# A Nanobody Against the Helical Face of an AraC Family Regulator

A surface that mixes hydrophobic and charged groups poses a double problem: a partner must cover the greasy side chains without depriving polar ones of their hydrogen bonds. This site, on an AraC family transcriptional regulator from a Bacteroidales bacterium, set aromatic and aliphatic residues beside serines and glutamates. Every structure and binding effect described here was computed by a predictive model, and none was measured.

Target sequence: MTKLYSKVLGLMEEKRPWLDGDFCVGQLAKRLFCSRSVLSKTINICSGHNFRWLVNYYRIIYAAALMKKDPYMKIEEVAKLSGFNTLPTFNSAFKLMMKERPSEYMARVREATLPRRLPSMSRGLRP

Starting nanobody: QVQLQESGGGLVQAGGSLRLSCAASGNIFFLFIMGWYRQAPGKEREFVAAITSRGVANYADSVKGRFTISRDNAKNTVYLQMNSLKPEDTAVYYCASPLRLYWGQGTQVTVSS

Backbone model:
Amino acid sequence: MTKLYSKVLGLMEEKRPWLDGDFCVGQLAKRLFCSRSVLSKTINICSGHNFRWLVNYYRIIYAAALMKKDPYMKIEEVAKLSGFNTLPTFNSAFKLMMKERPSEYMARVREATLPRRLPSMSRGLRP
Amino acid sequence: QVQLQESGGGLVQAGGSLRLSCAASGNIFFLFIMGWYRQAPGKEREFVAAITSRGVANYADSVKGRFTISRDNAKNTVYLQMNSLKPEDTAVYYCASPLRLYWGQGTQVTVSS
């Protein structure tokens, strides 16, 4: 069981199949040469969550990283690039997992990257 | 956002032991799965071990039976107990979040003959 779960995590990390909005447990089972039942049981026991939760976990982490890399990207585009088919589904998953709305998170990231937090180098004496 | 800080590396003789620590801070969502990777000189980073917040661990074949990953969820700290160390375990060891999007600075482990 832990050997199969290790393969699940490896595939999620390396191949990122969850970026495909149609990614499903059947496709994962096919790639890992196991039954859907064994796979679902393994994910539940080893992670404490179902397949859909695990997929959204990776998608939301990826979305947060995209927002940090480009805090001016449109939220609709972040959702699409992260594997969500609809914006409402993205918004619900993001809020559930991050405990804030995507817009609130992105605003915090933008504020943290503002250059006006440091004195201007064009003013005053330069060493 | 997540900050990771490794510690506990050093020089040890073959057959010896070391315990690495990774102090993590930031959004607990990113800390659900934590892992250790290592990079030897001239090689790519390789997976060593990972652990879920439920304590379910998995290991690379090369370290099974010698290394133990554990975590203290109250302290947001992940540990790697390394026993029966071999010269080929010499590497910089990195703590990492999922998707390897956040890495610590690394801690050097050197195993002498």

Numbering is sequential along each chain, without an antibody scheme, and substitutions always refer to the binder. Each mutant was built on, and compared with, the incumbent, the best design up to that point.

## 1. I33W/L99F/L101I

Binder Ile33, in CDR1, lay against target Tyr57. In CDR3, Leu99 nestled among target Glu13, Trp18, Tyr58, Ile61 and Tyr62, while Leu101 touched target Ala65. Predicted binding was greatly reduced, and no reliable pose emerged. The larger rings may have crowded the interface.

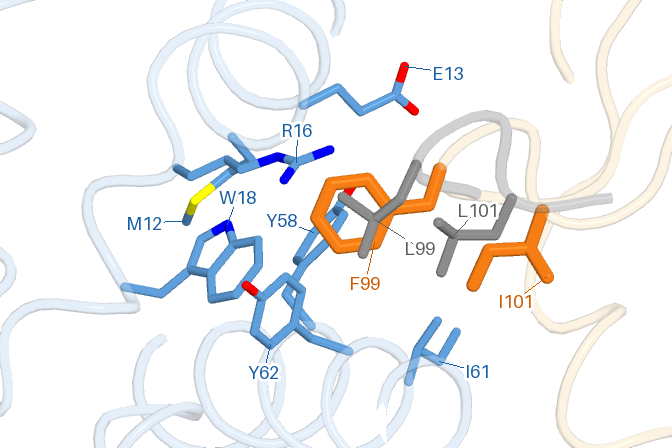
L99F/L101I near target Trp18, Tyr58 and Ile61, with old side chains gray, new ones orange and target residues blue. The close-ups each come from a single predicted structure, whose polar contacts are dashed; the text follows the consensus of the predictions, so the two can differ.

## 2. F30Q/F32W/L99I

CDR1's Phe30 covered target Ile61, Ala64 and Met98, and Phe32 met target Ser47, His49, Trp53 and Tyr57. Changing both, along with binder Leu99, was predicted to destabilize the complex severely. The binder found no dependable position, perhaps because hydrophobic cover and shape changed together.

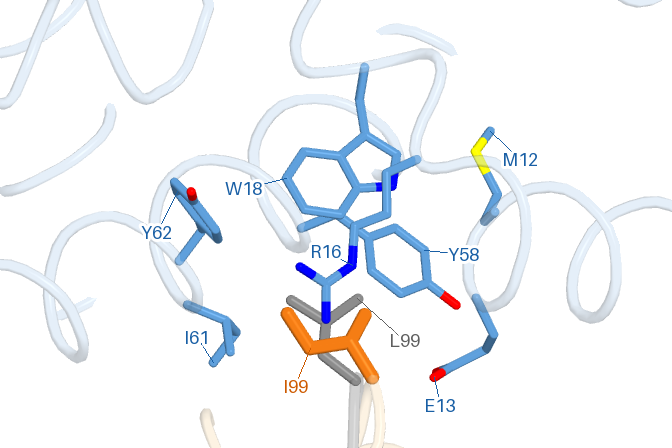
L99I beside target Trp18, Tyr58 and Tyr62.

## 3. F29W/V56A

Binder Phe29 spanned target Tyr57, Ile60, Ile61, Met97 and Met98, while CDR2's Val56 touched target Cys46. The substitutions were expected to hurt badly, and the pose became uncertain. Overfilling one site or underfilling the other could explain this.

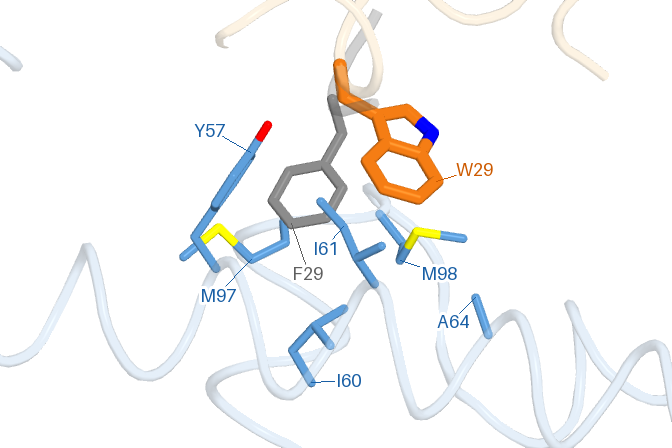
F29W among target Tyr57, Ile60 and Met97.

## 4. R54S/Y102M

Binder Arg54 only grazed target Ser47 and Gly48, as binder Tyr102 did target Lys68. Predicted binding was reduced. The nanobody adopted another pose, with its Ser54 near target Tyr105 and its Met102 on target Thr2. The faint original contacts did not explain the move.

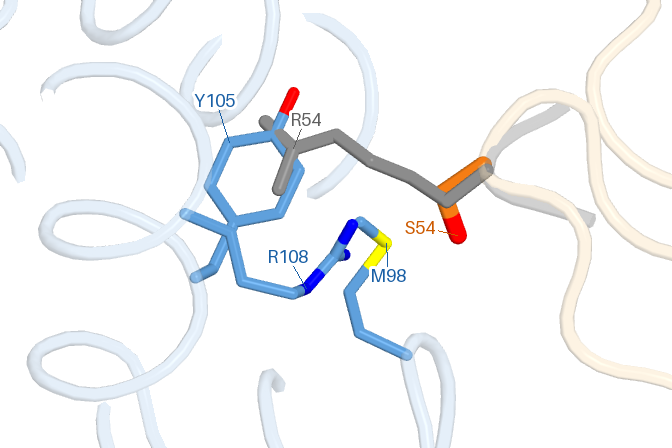
R54S near target Met98, Tyr105 and Arg108, with the old binder overlaid on the mutant's pose.

## 5. F32P/L99I

Proline replaced the binder ring beside target Trp53, and isoleucine the leucine beside target Trp18. Predicted binding was sharply reduced, leaving no credible pose. Proline's backbone constraint, the missing ring or isoleucine's earlier branching could each have spoiled the fit.

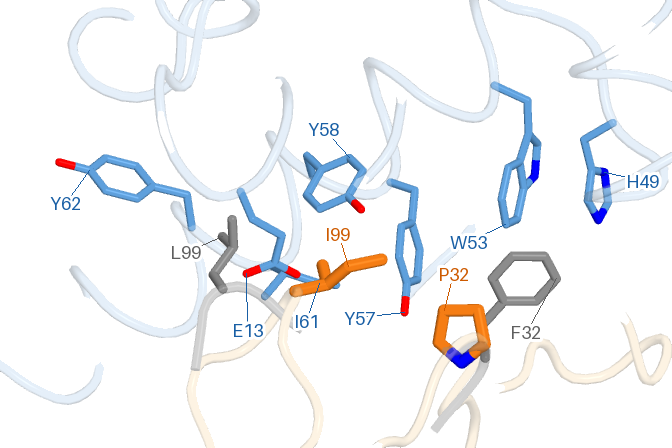
F32P/L99I overlaid on the earlier pose, near target Trp53, Tyr57 and Tyr58.

## 6. F32W/P98F/L99W/L101M

Binder Pro98 rested on target Tyr57 and Ile61. It was enlarged along with binder Phe32 and Leu99, while Leu101 became methionine. The set was predicted to destabilize the complex greatly. No placement was convincing, plausibly because the added bulk kept the surfaces apart.

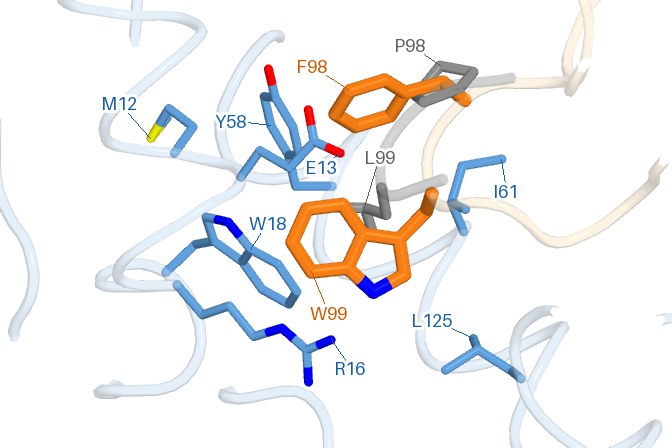
P98F/L99W near target Trp18, Tyr58 and Ile61.

## 7. F29Y/R100A

Binder Phe29 occupied the hydrophobic patch around target Ile60, and CDR3's Arg100 formed a salt bridge with target Glu14. Their replacement was expected to hurt. Binder Tyr29 made a backbone hydrogen bond to target Tyr57 but packed only against target Met97, and Ala100 held no lasting contact. Lost packing and lost charge pairing were both plausible causes.

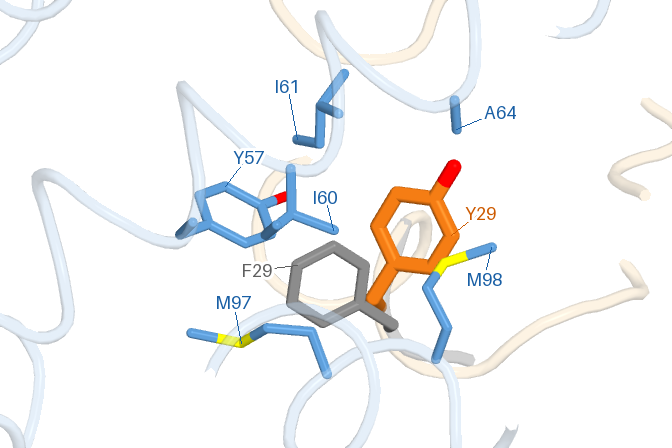
F29Y beside target Tyr57, Ile60 and Met97.

## 8. N27L/I33W/V56E/N58Q

In CDR1, Asn27 brushed target Met98 and Ile33 met target Tyr57. In CDR2, Val56 touched target Cys46 and Asn58 hydrogen-bonded to target Ser6. Predicted binding was greatly reduced, with no settled pose. I33W, shared with mutant 1, was a suspect but was never tested alone.

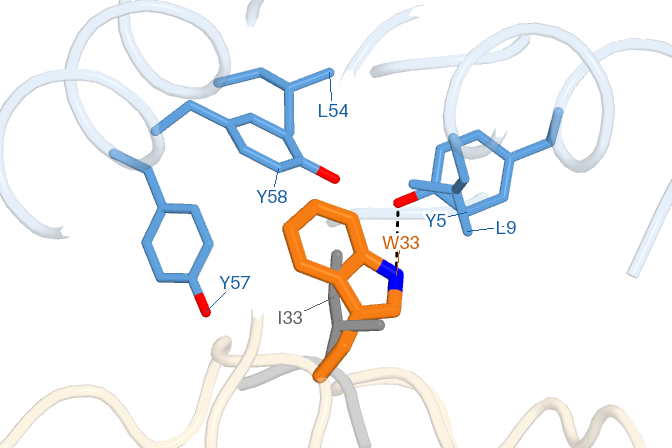
I33W near target Leu9, Leu54 and Tyr57.

## 9. R54M/P98A

Binder Arg54 skirted target Ser47, while binder Pro98 contacted target Tyr57 and Ile61. Predicted binding was improved, and this mutant became the incumbent. Its Met54 settled against target Ser47 and its Ala98 retained target Tyr57, although the hydrogen bond to target Ser6 disappeared. Closer CDR2 packing or a less constrained CDR3 may have compensated.

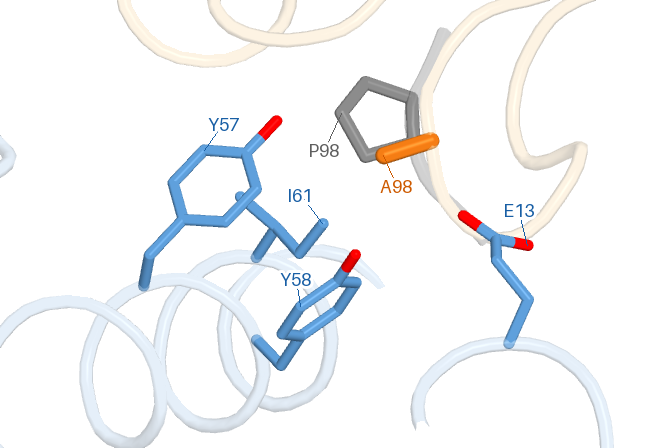
P98A beside target Tyr57 and Ile61.

## 10. F29S/F30L/M54G/A98P

The two binder phenylalanines shared target Ile61 and Met98, while Met54 and Ala98 touched target Ser47 and Tyr57, respectively. Replacing all four was expected to hurt severely. The complex could not be modelled with confidence, possibly for want of aromatic cover on the hydrophobic patch.

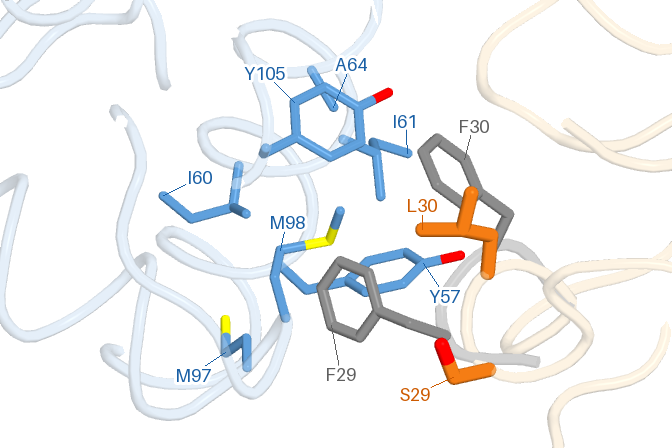
F29S/F30L overlaid on the earlier pose, near target Ile61, Ala64 and Met98.

## 11. M34L/M54R/N58R

Binder Met34 had no persistent target contact, whereas Met54 and Asn58 lay against target Ser47 and Ser6, respectively. The substitutions were predicted to stabilize the complex, and all were carried forward. The restored Arg54 packed against target Ser47, and Arg58 reached target Leu9, though some contacts elsewhere lapsed, including binder Ile33's backbone hydrogen bond. The longer reach at position 58 may have helped, but an internal effect of Leu34 was also possible.

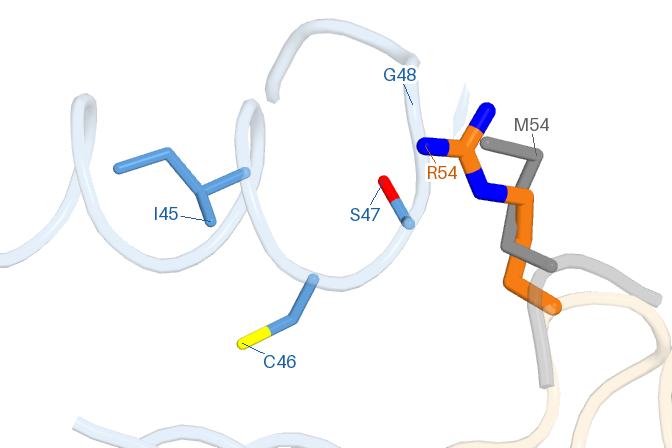
M54R beside target Ile45, Cys46 and Ser47.

## 12. I33T/L101P/Y102V

Binder Ile33 contacted target Tyr57, Leu101 covered target Ile61 and Ala65, and Tyr102 brushed target Lys68. Predicted binding was much reduced, and the pose was unresolved. Smaller side chains may have surrendered packing, or proline may have distorted CDR3.

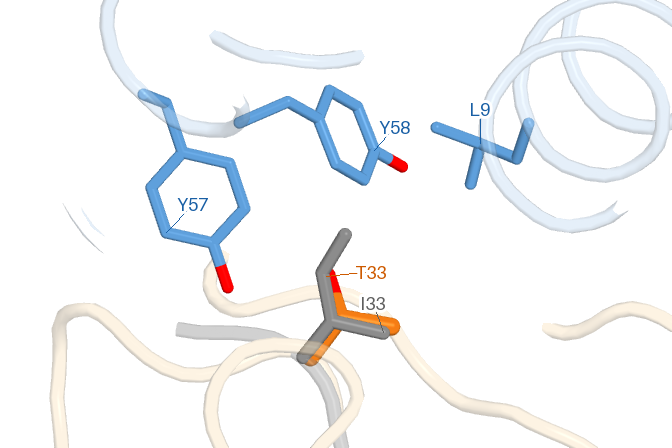
I33T overlaid on the earlier pose, near target Leu9, Tyr57 and Tyr58.

## 13. F29W/R54E/R58E/A98T

Binder Phe29 and Ala98 both touched target Tyr57, and the two arginines lay on target Ser47 and Leu9. This set was predicted to destabilize the complex strongly. In a different pose, binder Trp29 moved to target Trp18, Glu54 paired with target Lys68 and Arg108, and Glu58 lost steady contact. Charge reversal may have steered CDR2 away from the target's glutamates.

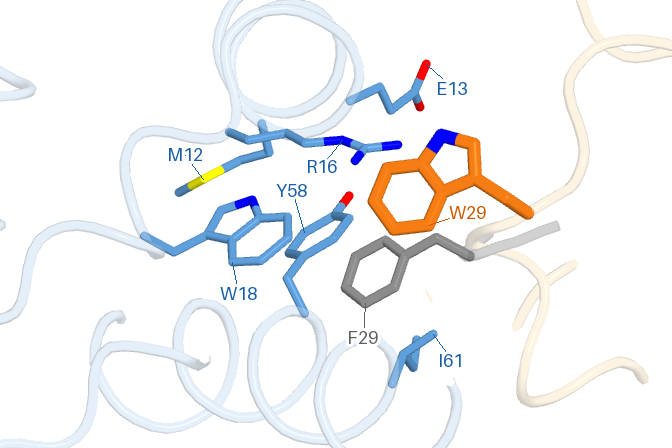
F29W near target Glu13, Trp18 and Tyr58, with the old binder overlaid on the mutant's pose.

## 14. T52A/S53N/A57T/L101A

In CDR2, Thr52 grazed target Tyr5 and Leu9, while Ser53 and Ala57 had no steady partners. Binder Leu101 covered target Ile61 and Ala65. Predicted binding was improved, and all four substitutions entered the incumbent.

Binder Asn53 hydrogen-bonded to the backbone of target Ser47, Thr57 made a backbone hydrogen bond to target Ser6, and Ile33 recovered its bond to target Tyr57. These gains, with broader CDR1 packing, probably outweighed Ala101's sparse contact and a lost salt bridge between binder Arg100 and target Glu13.

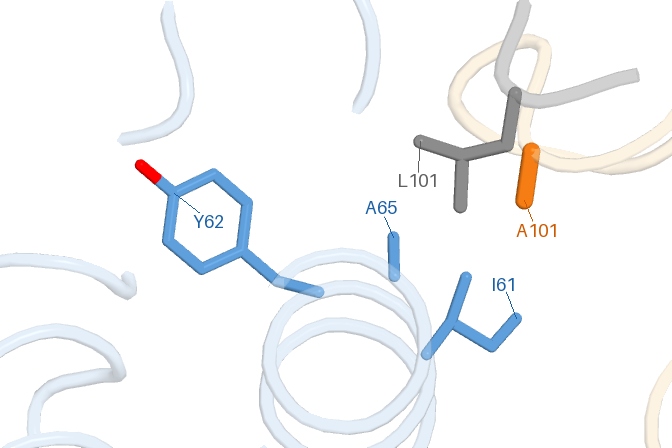
L101A near target Ile61, Tyr62 and Ala65.

## 15. F29M/L99K/Y102W

Binder Phe29 covered the hydrophobic patch, Leu99 occupied the aromatic pocket at target Trp18, and Tyr102 leaned on target Lys68. Predicted binding was reduced. Binder Met29 kept the same partners and Trp102 gained some, but Lys99 lost the pocket packing and approached target Arg16. That loss and the charge repulsion were the likeliest causes, despite a hydrogen bond to target Glu13's backbone.

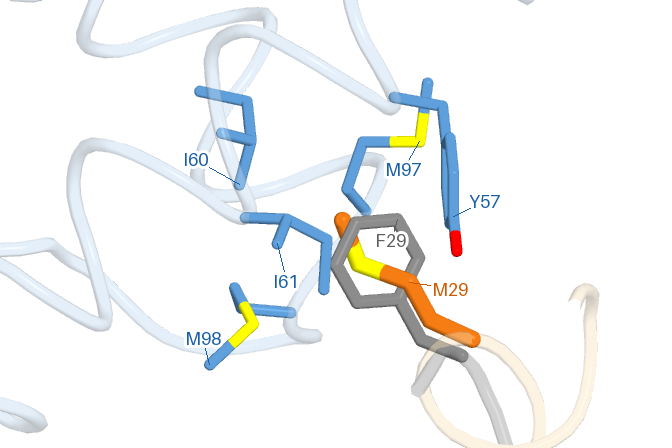
F29M among target Tyr57, Ile61 and Met98.

## 16. V56E/R58N

Binder Val56 sat among target Thr2, Tyr5, Ser6 and Cys46. Binder Arg58 ran along target Ser6, Leu9 and Gly10 to a salt bridge with Glu14. The pair of substitutions was expected to hurt greatly. Binder Glu56 retained only target Thr2 and Tyr5, and Asn58 disengaged, suggesting that CDR2 had lost much of its grip.

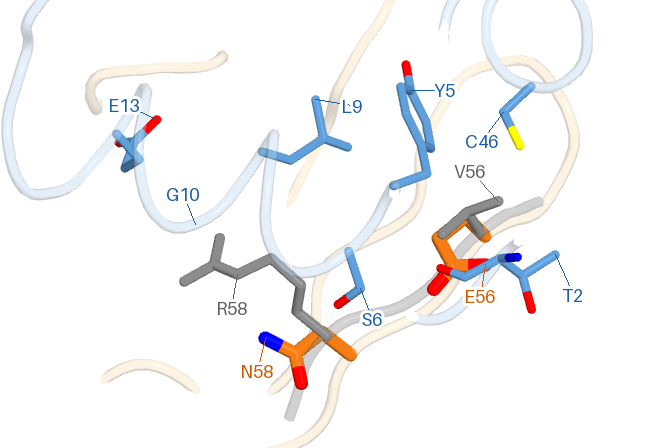
V56E/R58N near target Tyr5, Ser6 and Leu9.

## 17. F30S/R58K/A98P

Binder Phe30 covered target Ile61, Ala64 and Met98, Arg58 paired with target Glu14, and Ala98 touched target Tyr57. Predicted binding was sharply reduced. Binder Ser30 made no steady contact, Lys58 kept the salt bridge without arginine's packing, and Thr57 lost its hydrogen bond. Pro98's added contact with target Ile61 apparently could not offset these losses.

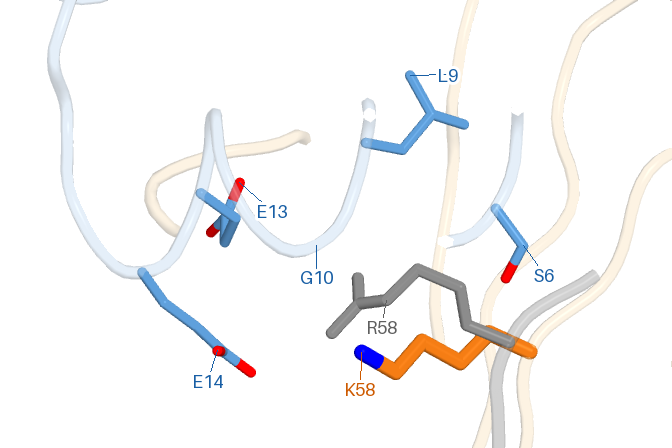
R58K near target Ser6, Leu9 and Glu14.

## What the target wants

Mutant 14 was the best design overall, carrying M34L/T52A/S53N/A57T/N58R/P98A/L101A. Its predicted binding was greatly improved over the start, and its interface was modelled with confidence.

Final nanobody: QVQLQESGGGLVQAGGSLRLSCAASGNIFFLFILGWYRQAPGKEREFVAAIANRGVTRYADSVKGRFTISRDNAKNTVYLQMNSLKPEDTAVYYCASALRAYWGQGTQVTVSS

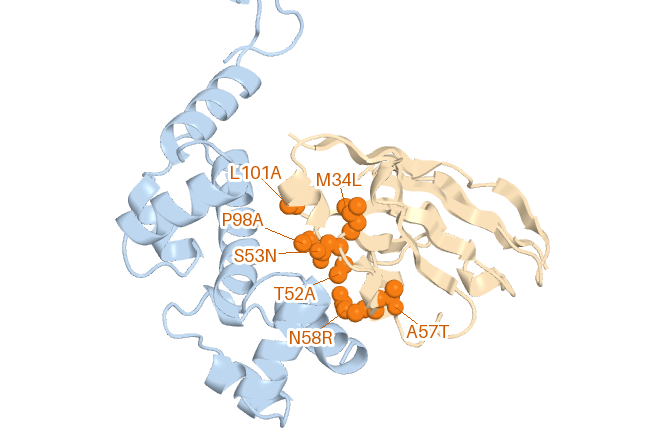
The final complex, with the target pale blue, the binder pale orange and side chains that differ from the start as orange spheres.

The predictions favored a closely fitted hydrophobic core: binder Phe29 and Phe30 over target Ile61 and Met98, binder Phe32 and Ile33 against target Tyr57, and binder Leu99 in the pocket at target Trp18. Alanine sufficed at binder positions 98 and 101.

In CDR2, they favored a compact, nonpolar Val56, hydrogen bonds from Asn53 and Thr57, and an Arg58 that both packed along the helix and paired with target Glu14.

Because substitutions always came in groups, these preferences remain inferences. The predictions disfavored designs with tryptophan or polar replacements in the core, glutamates in CDR2, proline at binder position 32 or 101, or a positive charge in the leucine's pocket.